# Side-chain changes in a minibinder against a Rhodococcus epoxide hydrolase

The target, an epoxide hydrolase from Rhodococcus: MTETQQATETVVNLFDALRSRDTERAMSLLDDDIVWHNVGLPKVRGRSNVGRFMATLAEPAFGFDVIVHNIAADGDVVLTERTDALIWRRLRIEFWVCGTFELRDGKVAVWRDYFDNVDFLKGAVRGAFRAVVGRWPL

The starting design, a 63-residue minibinder: ESEKLSLKELIKAAKALIKFLKDAMKDGGGSPDSKFVFSMVIKILEQVLEELEEEEEEEEEEQ

In silico complex, binder last:
């Protein structure tokens, strides 16, 4: 239970750091040899390389959001069902994703996401449409 | 609404989004590293475009 709670908390803390644009905190939760893998795309290897993506999402014009629908741990493996959002200015691309996290010594060593490419396209189309017809909240 | 898009309309949308994001990558005000985020999204869209074009080709051959 404590190991399971710690594994789940680490993943939630990673999402909170990304959502908050806190790149230093996000990177502190990564194993040096992390593998970030969106299945179907090339793997991104190493904390430095993954950190460059995370730092970009922390730039003012960018953003990341996530709603965790379900999360469960089996030892050092954490399974998630989420809706992620990739944000650039008014463009918000929302997509449904299931992802697996493998922890090593309390750090994320594998982040492997699965999502449907057509669903991602439909989310991107919806995001683009809303960016054109929606108003910026002020 | 997006579920009602034809295969040809989805292909057109993918091409338009890819072009838009490539232009934004060149003209956008982000850091040099911002290309990694744009490139990731573009690559996803390029893969879905490839899948859709294969499906369109198969449909045309069956007709």
């Amino acid at each position: 239970m404590t190991e399971t709670q710690q594994a789940t908390e680490t993943v939630v803390n990673l999402f909170d750091a990304l959502r908050s644009r806190d790149t230093e905190r996000a990177m502190s939760l990564l194993d040096d040899d992390i593998v970030w893998h969106n299945v179907g795309l090339p793997k991104v290897r190493g904390r430095s390389n993954v950190g460059r993506f995370m730092a970009t999402l922390a730039e003012p014009a960018f953003g990341f959001d996530v709603i965790v629908h379900n999360i469960a741990a089996d030892g050092d493996v954490v399974l998630t069902e989420r809706t992620d959002a990739l944000i650039w200015r008014r463009l918000r691309i929302e997509f449904w994703v299931c992802g697996t996290f493998e922890l090593r010594d309390g750090k994320v060593a594998v982040w492997r996401d699965y999502f449907d490419n057509v669903d991602f396209l439909k989310g991107a189309v919806r995001g683009a449409f809303r960016a054109v017809v929606g108003r910026w909240p002020l | 609404e997006s579920e009602k898009l034809s295969l040809k309309e989805l292909i057109k949308a993918a091409k338009a989004l890819i072009k838009f994001l490539k232009d934004a990558m060149k003209d956008g005000g982000g850091s040099p590293d911002s290309k990694f985020v744009f490139s990731m999204v573009i690559k996803i869209l390029e893969q879905v475009l490839e899948e859709l074009e294969e499906e369109e080709e198969e449909e045309e051959e069956e007709q």

The site on the target was largely hydrophobic. It included helical stretches around F53 and from N117 to A128, strand residues W36, F62 and W88, and loop residues L41 and F115. The target's R52, E59, K122 and R126 supplied charges. The binder lay against this surface with two helices, the second making most of the contacts.

All structures and outcomes here were computed by prediction, and binding was never measured. Each variant was built on the best design so far and compared with it, and changes were carried forward only if it did better.

## I44M

I44M was predicted to destabilize the complex severely. Like the isoleucine, the methionine in the second helix lay against the target's L41, F115 and F120, but binder K43 lost touch with target P42, and binder V48 with target V118. The longer side chain may have disturbed its neighbors, although these small shifts hardly explain so large an effect.

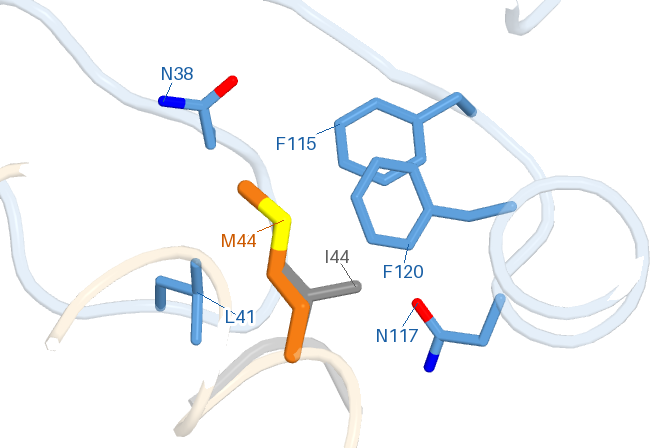
I44M beside target L41, F115 and F120, with the old side chain gray, the new one orange and the target's residues blue. These views use one predicted model apiece and draw its polar contacts as dashes; only those that persist from model to model count as bonds in the text.

## D33S

With D33S, predicted binding was weaker. The aspartate, early in the second helix, had formed a salt bridge with target R52 and a backbone hydrogen bond with target T56. Serine still hydrogen-bonded to T56, but a neutral side chain cannot pair with arginine's charge, and that loss was the likely cost.

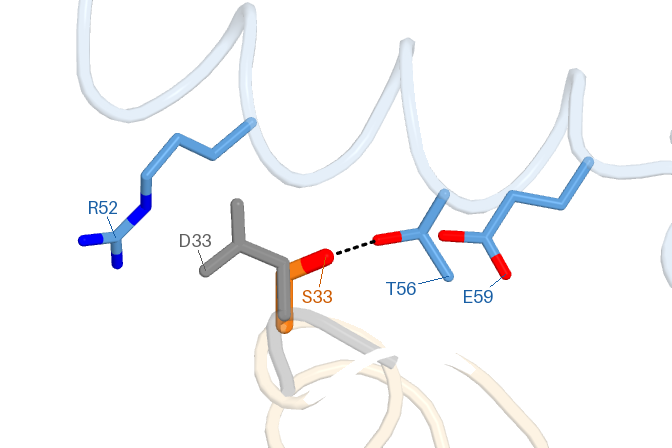
D33S with target R52, T56 and E59.

## L10F

L10F underperformed in silico. This first-helix leucine had touched target L121, and phenylalanine reached K122 and V125 as well. Further away, binder I44 and L45 gained contacts, while binder K43 lost target P42 and binder Q47 lost its hydrogen bond to target G40. Making room for the ring may have shifted the second helix.

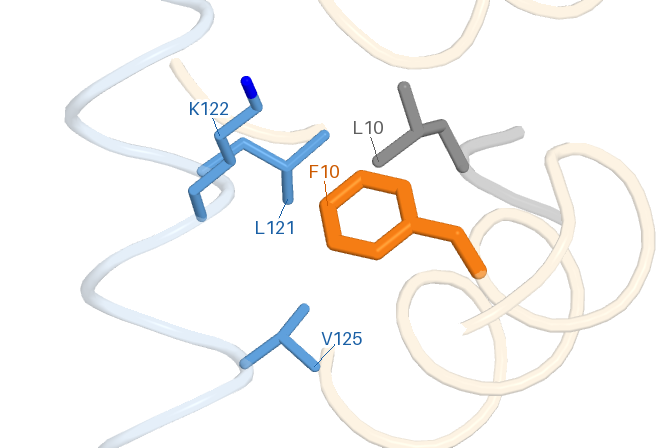
L10F with target L121, K122 and V125.

## F36L

The modelled interface improved with F36L, which was carried forward. Both side chains rested against target R52 and F53 from the second helix, so the contacts alone did not explain the gain. The smaller leucine may have fitted more comfortably beside the arginine's aliphatic stem and the aromatic ring.

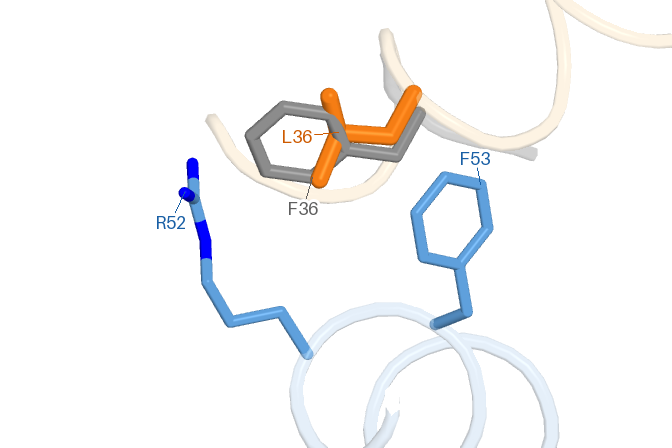
F36L with target R52 and F53.

## A13S/I44R

A13S/I44R left predicted binding essentially unchanged. Binder residue 13 only grazed target V125, before and after. Arginine at 44 gave up target L41 but stayed against F115 and F120, adding hydrogen bonds to N117 and the V39 backbone. These may have offset the lost hydrophobic contact, though neither change was tested alone.

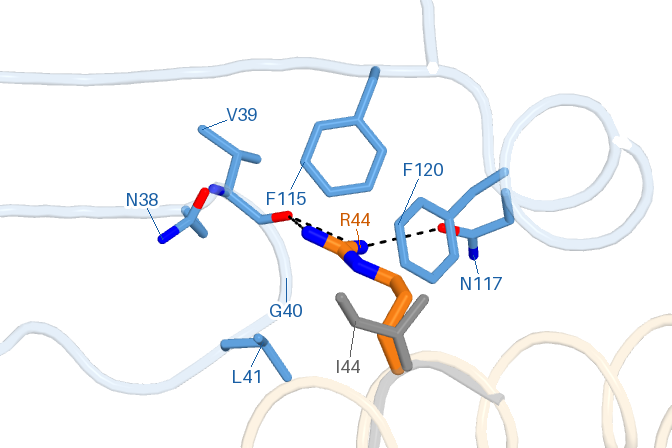
I44R with target V39, L41, F115, N117 and F120.

## D33S with L36 in place

Repeated on the design carrying L36, D33S was again predicted to destabilize the complex. Serine hydrogen-bonded to target T56 but lost both the salt bridge and the packing against target R52. The repeat strengthened the inference that this charge pair mattered.

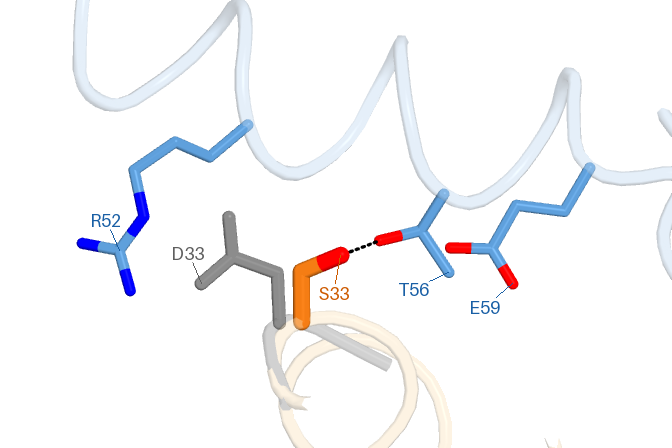
D33S near target R52 and T56.

## S34D/L52N

The modelled interface deteriorated sharply with S34D/L52N. Binder residue 34 still touched target F62, but its new carboxylate sat close to target E59, and binder S31 lost its hydrogen bonds to that glutamate. Binder residue 52 stayed marginal, brushing target V118 instead of L121, and added first-helix contacts did not rescue the variant. Charge repulsion was a plausible cause, but L52N may have contributed.

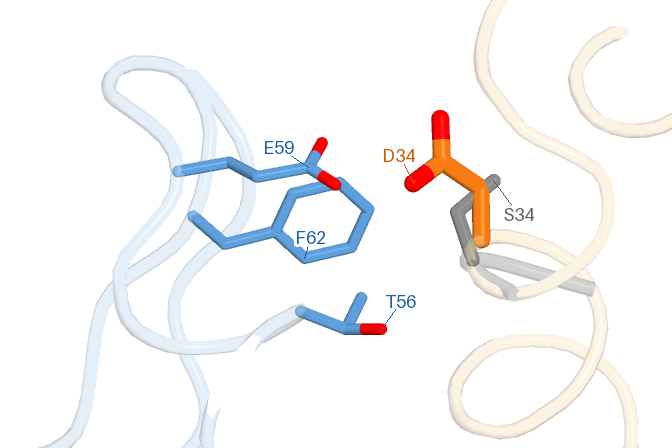
S34D with target T56, E59 and F62.

## S2V/E55K

S2V/E55K outperformed the best design so far in silico, and both changes were carried forward. In the binder's N-terminal loop, serine had only skimmed target R126, whereas valine nestled against K122, V125 and R126. Neighboring binder E3 gained salt bridges to target K122 and R126. Binder residue 55 made no lasting contact in either form. A better-anchored N-terminus would explain the gain, but the two changes were never separated.

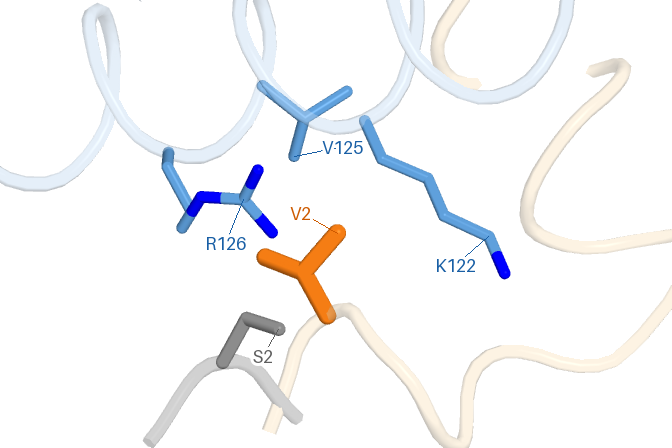
S2V with target K122, V125 and R126.

## V48M

Predicted binding weakened with V48M. Methionine kept the valine's target partners, N117, V118 and L121, and some contacts appeared elsewhere. However, the binder's Q47 hydrogen bond to target G40 and its E3 salt bridge to target K122 disappeared. The space beside the second helix may have been too tight for a longer side chain.

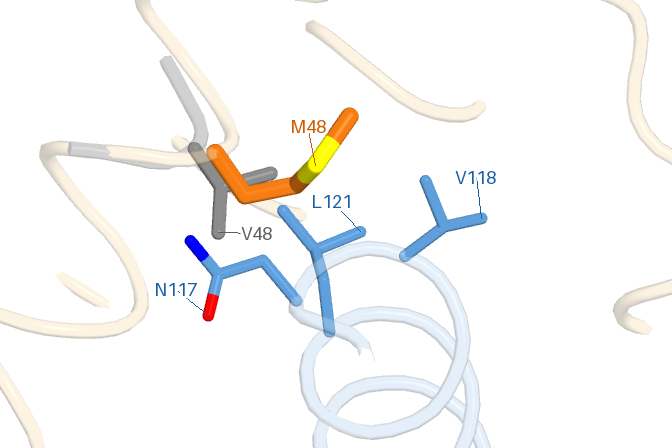
V48M with target N117, V118 and L121.

## L5V/E51D

L5V/E51D underperformed in silico. Shortening these binder side chains removed their faint contacts with target V125 and N117, respectively, and binder E3 lost its bridge to target K122. Such peripheral losses did not show which change was responsible.

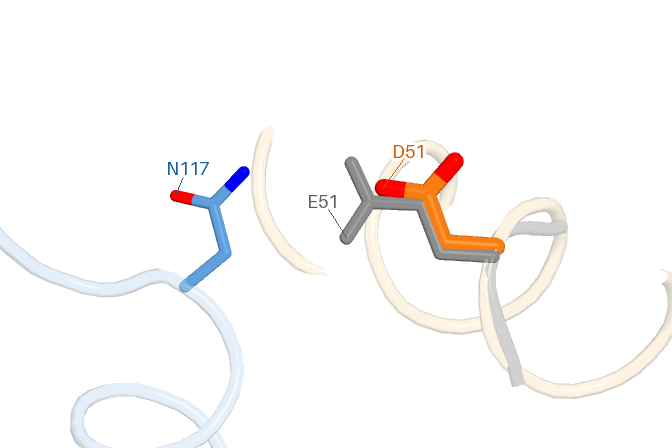
E51D near target N117.

## I44T

I44T made no appreciable difference to the modelled interface. Threonine, branched like isoleucine but smaller and more polar, kept contact with target F115 and F120 while giving up L41. The L41 contact therefore seemed dispensable, which left the poor showing of methionine here largely unexplained.

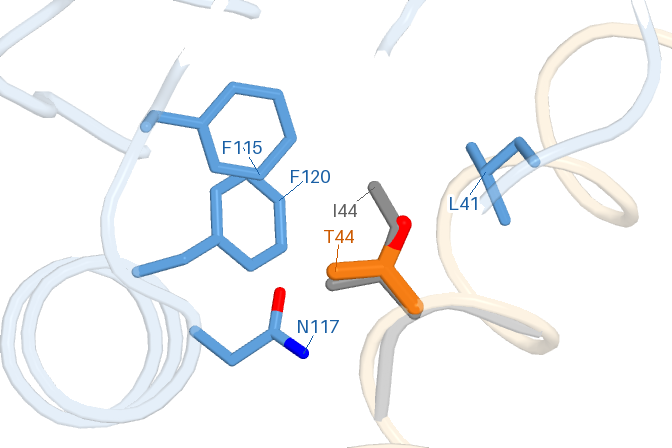
I44T with target L41, F115 and F120.

## D33S/V41I

D33S/V41I was predicted to destabilize the complex. Isoleucine at binder position 41 reached beyond target F120 to L86 and I93. Serine at 33 hydrogen-bonded to target T56 and E59 but again lost R52, and binder S31 lost its backbone hydrogen bond to E59. Since D33S had been unfavorable alone, the value of V41I remained open.

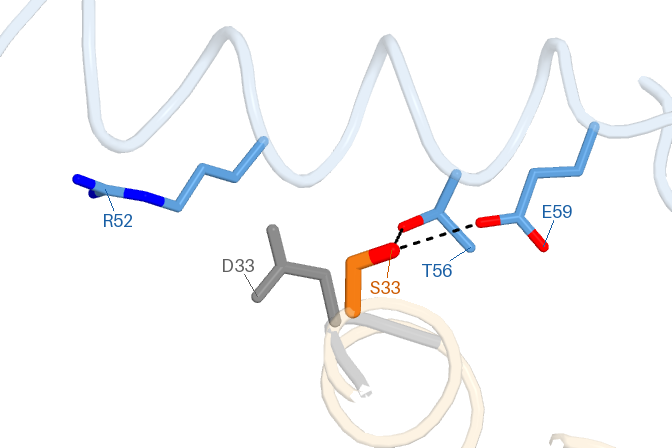
D33S among target R52, T56 and E59.

## A24E

With A24E, predicted binding stayed about level. The first-helix alanine had touched target W88. Glutamate kept that contact and added a hydrogen bond to the tryptophan, while binder F20 lost touch with it. The gain and loss may have cancelled.

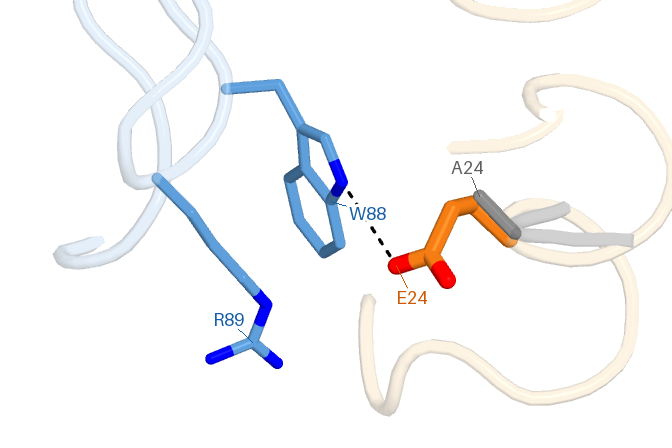
A24E with target W88 and R89.

## K12D/I44T

K12D/I44T performed much like the best design so far in silico. Binder residue 12, in the first helix, had no persistent target contact with either charge. Threonine at 44 again retained target F115 and F120 without L41, consistent with its neutral result alone.

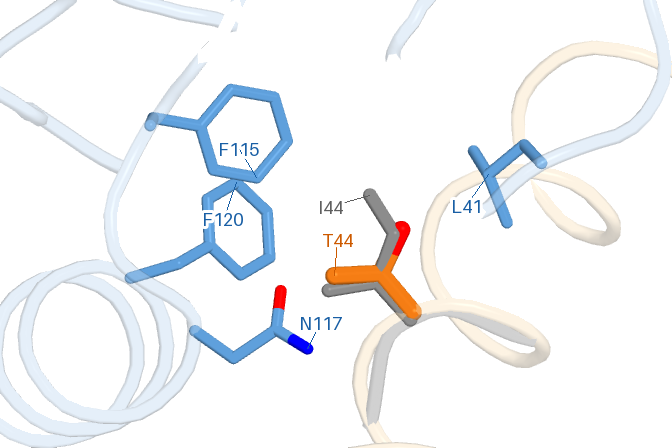
I44T beside target L41, F115, N117 and F120.

## F20L

F20L was predicted neither to stabilize nor to destabilize the complex noticeably. Leucine lost the ring's contact with target W88, though binder G29 gained a backbone hydrogen bond to that residue. The bridge from binder E3 to target K122 also vanished, suggesting that its loss alone could not account for the setbacks in other variants.

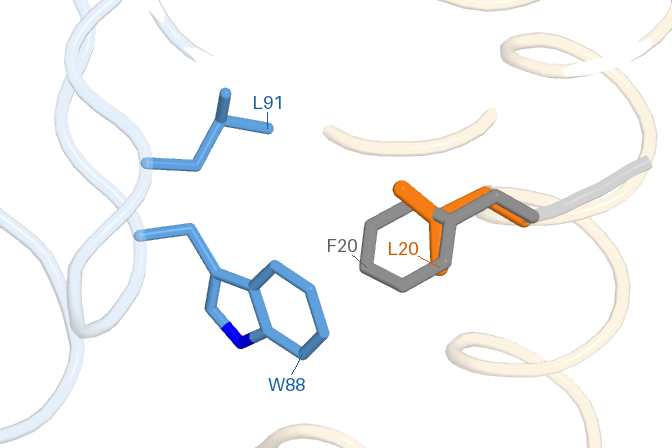
F20L with target W88 and L91.

## F38L/E51D

The modelled interface deteriorated with F38L/E51D. Leucine at binder position 38 still touched target F62 and W88, and residue 51 still brushed target N117. Binder L21 and V37 gained contacts, while E3 and S31 lost polar ones. A ring may suit these aromatic neighbors better, but E51D also appeared in another unfavorable pair, so the cause was uncertain.

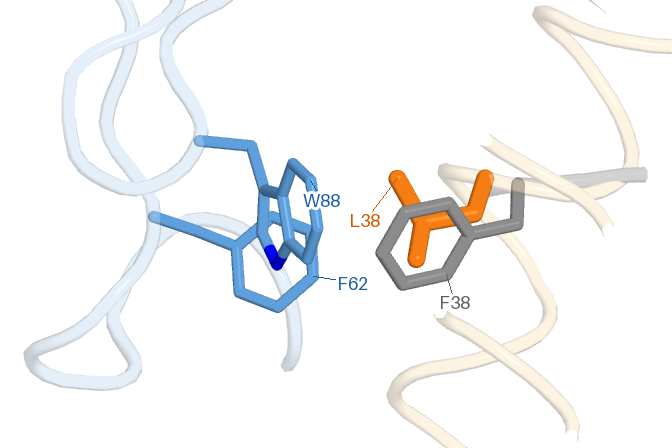
F38L with target F62 and W88.

## Q47N

Predicted binding held roughly steady with Q47N. The shorter amide in the second helix still hydrogen-bonded to the backbone of target G40, so either length apparently served.

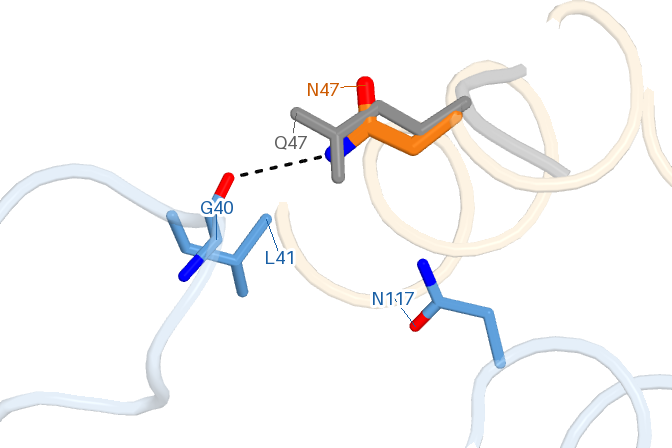
Q47N with target G40, L41 and N117.

## E3D

E3D was about neutral in silico. Aspartate in the N-terminal loop preserved the glutamate's salt bridges to target K122 and R126. The long, mobile basic side chains probably accommodated the shorter acid.

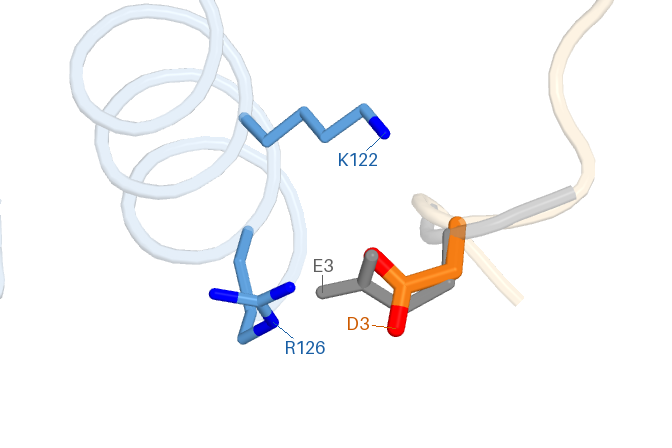
E3D with target K122 and R126.

## V48H

Predicted binding was much weaker with V48H. Histidine hydrogen-bonded to target N117 and still touched L121, but lost V118. Binder L17 also lost target V125, and binder E3 lost K122, despite small gains elsewhere. Together with V48M, this suggested a snug hydrophobic spot that tolerated extra bulk poorly, especially a polar ring.

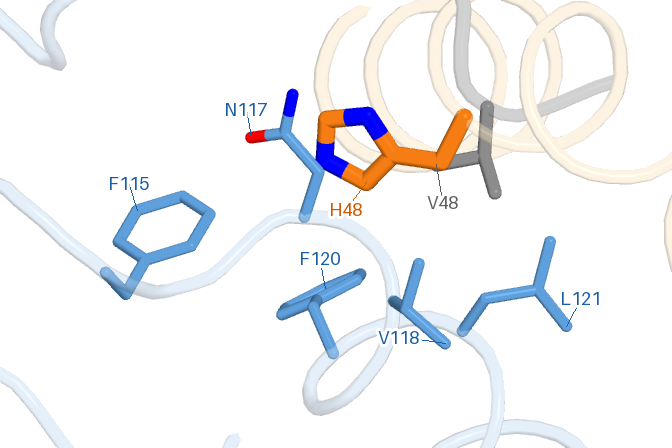
V48H with target N117, V118 and L121.

## What this target wants from a binder

The best design overall carried S2V, F36L and E55K: EVEKLSLKELIKAAKALIKFLKDAMKDGGGSPDSKLVFSMVIKILEQVLEELEEKEEEEEEEQ

It far outperformed the starting design in silico, and its interface was predicted with confidence.

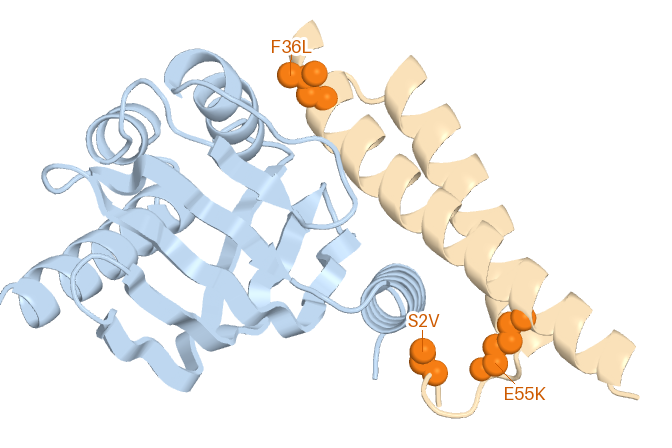
The whole final complex, with the target pale blue, the binder pale orange and side chains that differ from the start shown as orange spheres.

The predictions favored a hydrophobic second helix with well-fitted side chains. On the binder, that meant leucine at 36 against target R52 and F53, compact valine at 48 against target V118 and L121, and possibly an aromatic residue at 38 by target F62 and W88. Binder V41, I44 and L45 covered target F120, with threonine also tolerated at 44. From the first helix, binder L10, A14 and L17 covered target L121 to V125.

Around this core, the models favored aspartate at binder position 33 for target R52. The best design also had valine at 2 and an acid at 3 beside target K122 and R126, and an amide at 47 for the target's G40 backbone. Side-chain length mattered little in the changes at 3 and 47.

The predictions argued against serine at binder position 33, phenylalanine at 10, methionine at 44, larger residues at 48 and, less certainly, a negative charge at 34 near target E59. Additional contacts did not reliably improve predicted binding, and often came with losses elsewhere in the interface.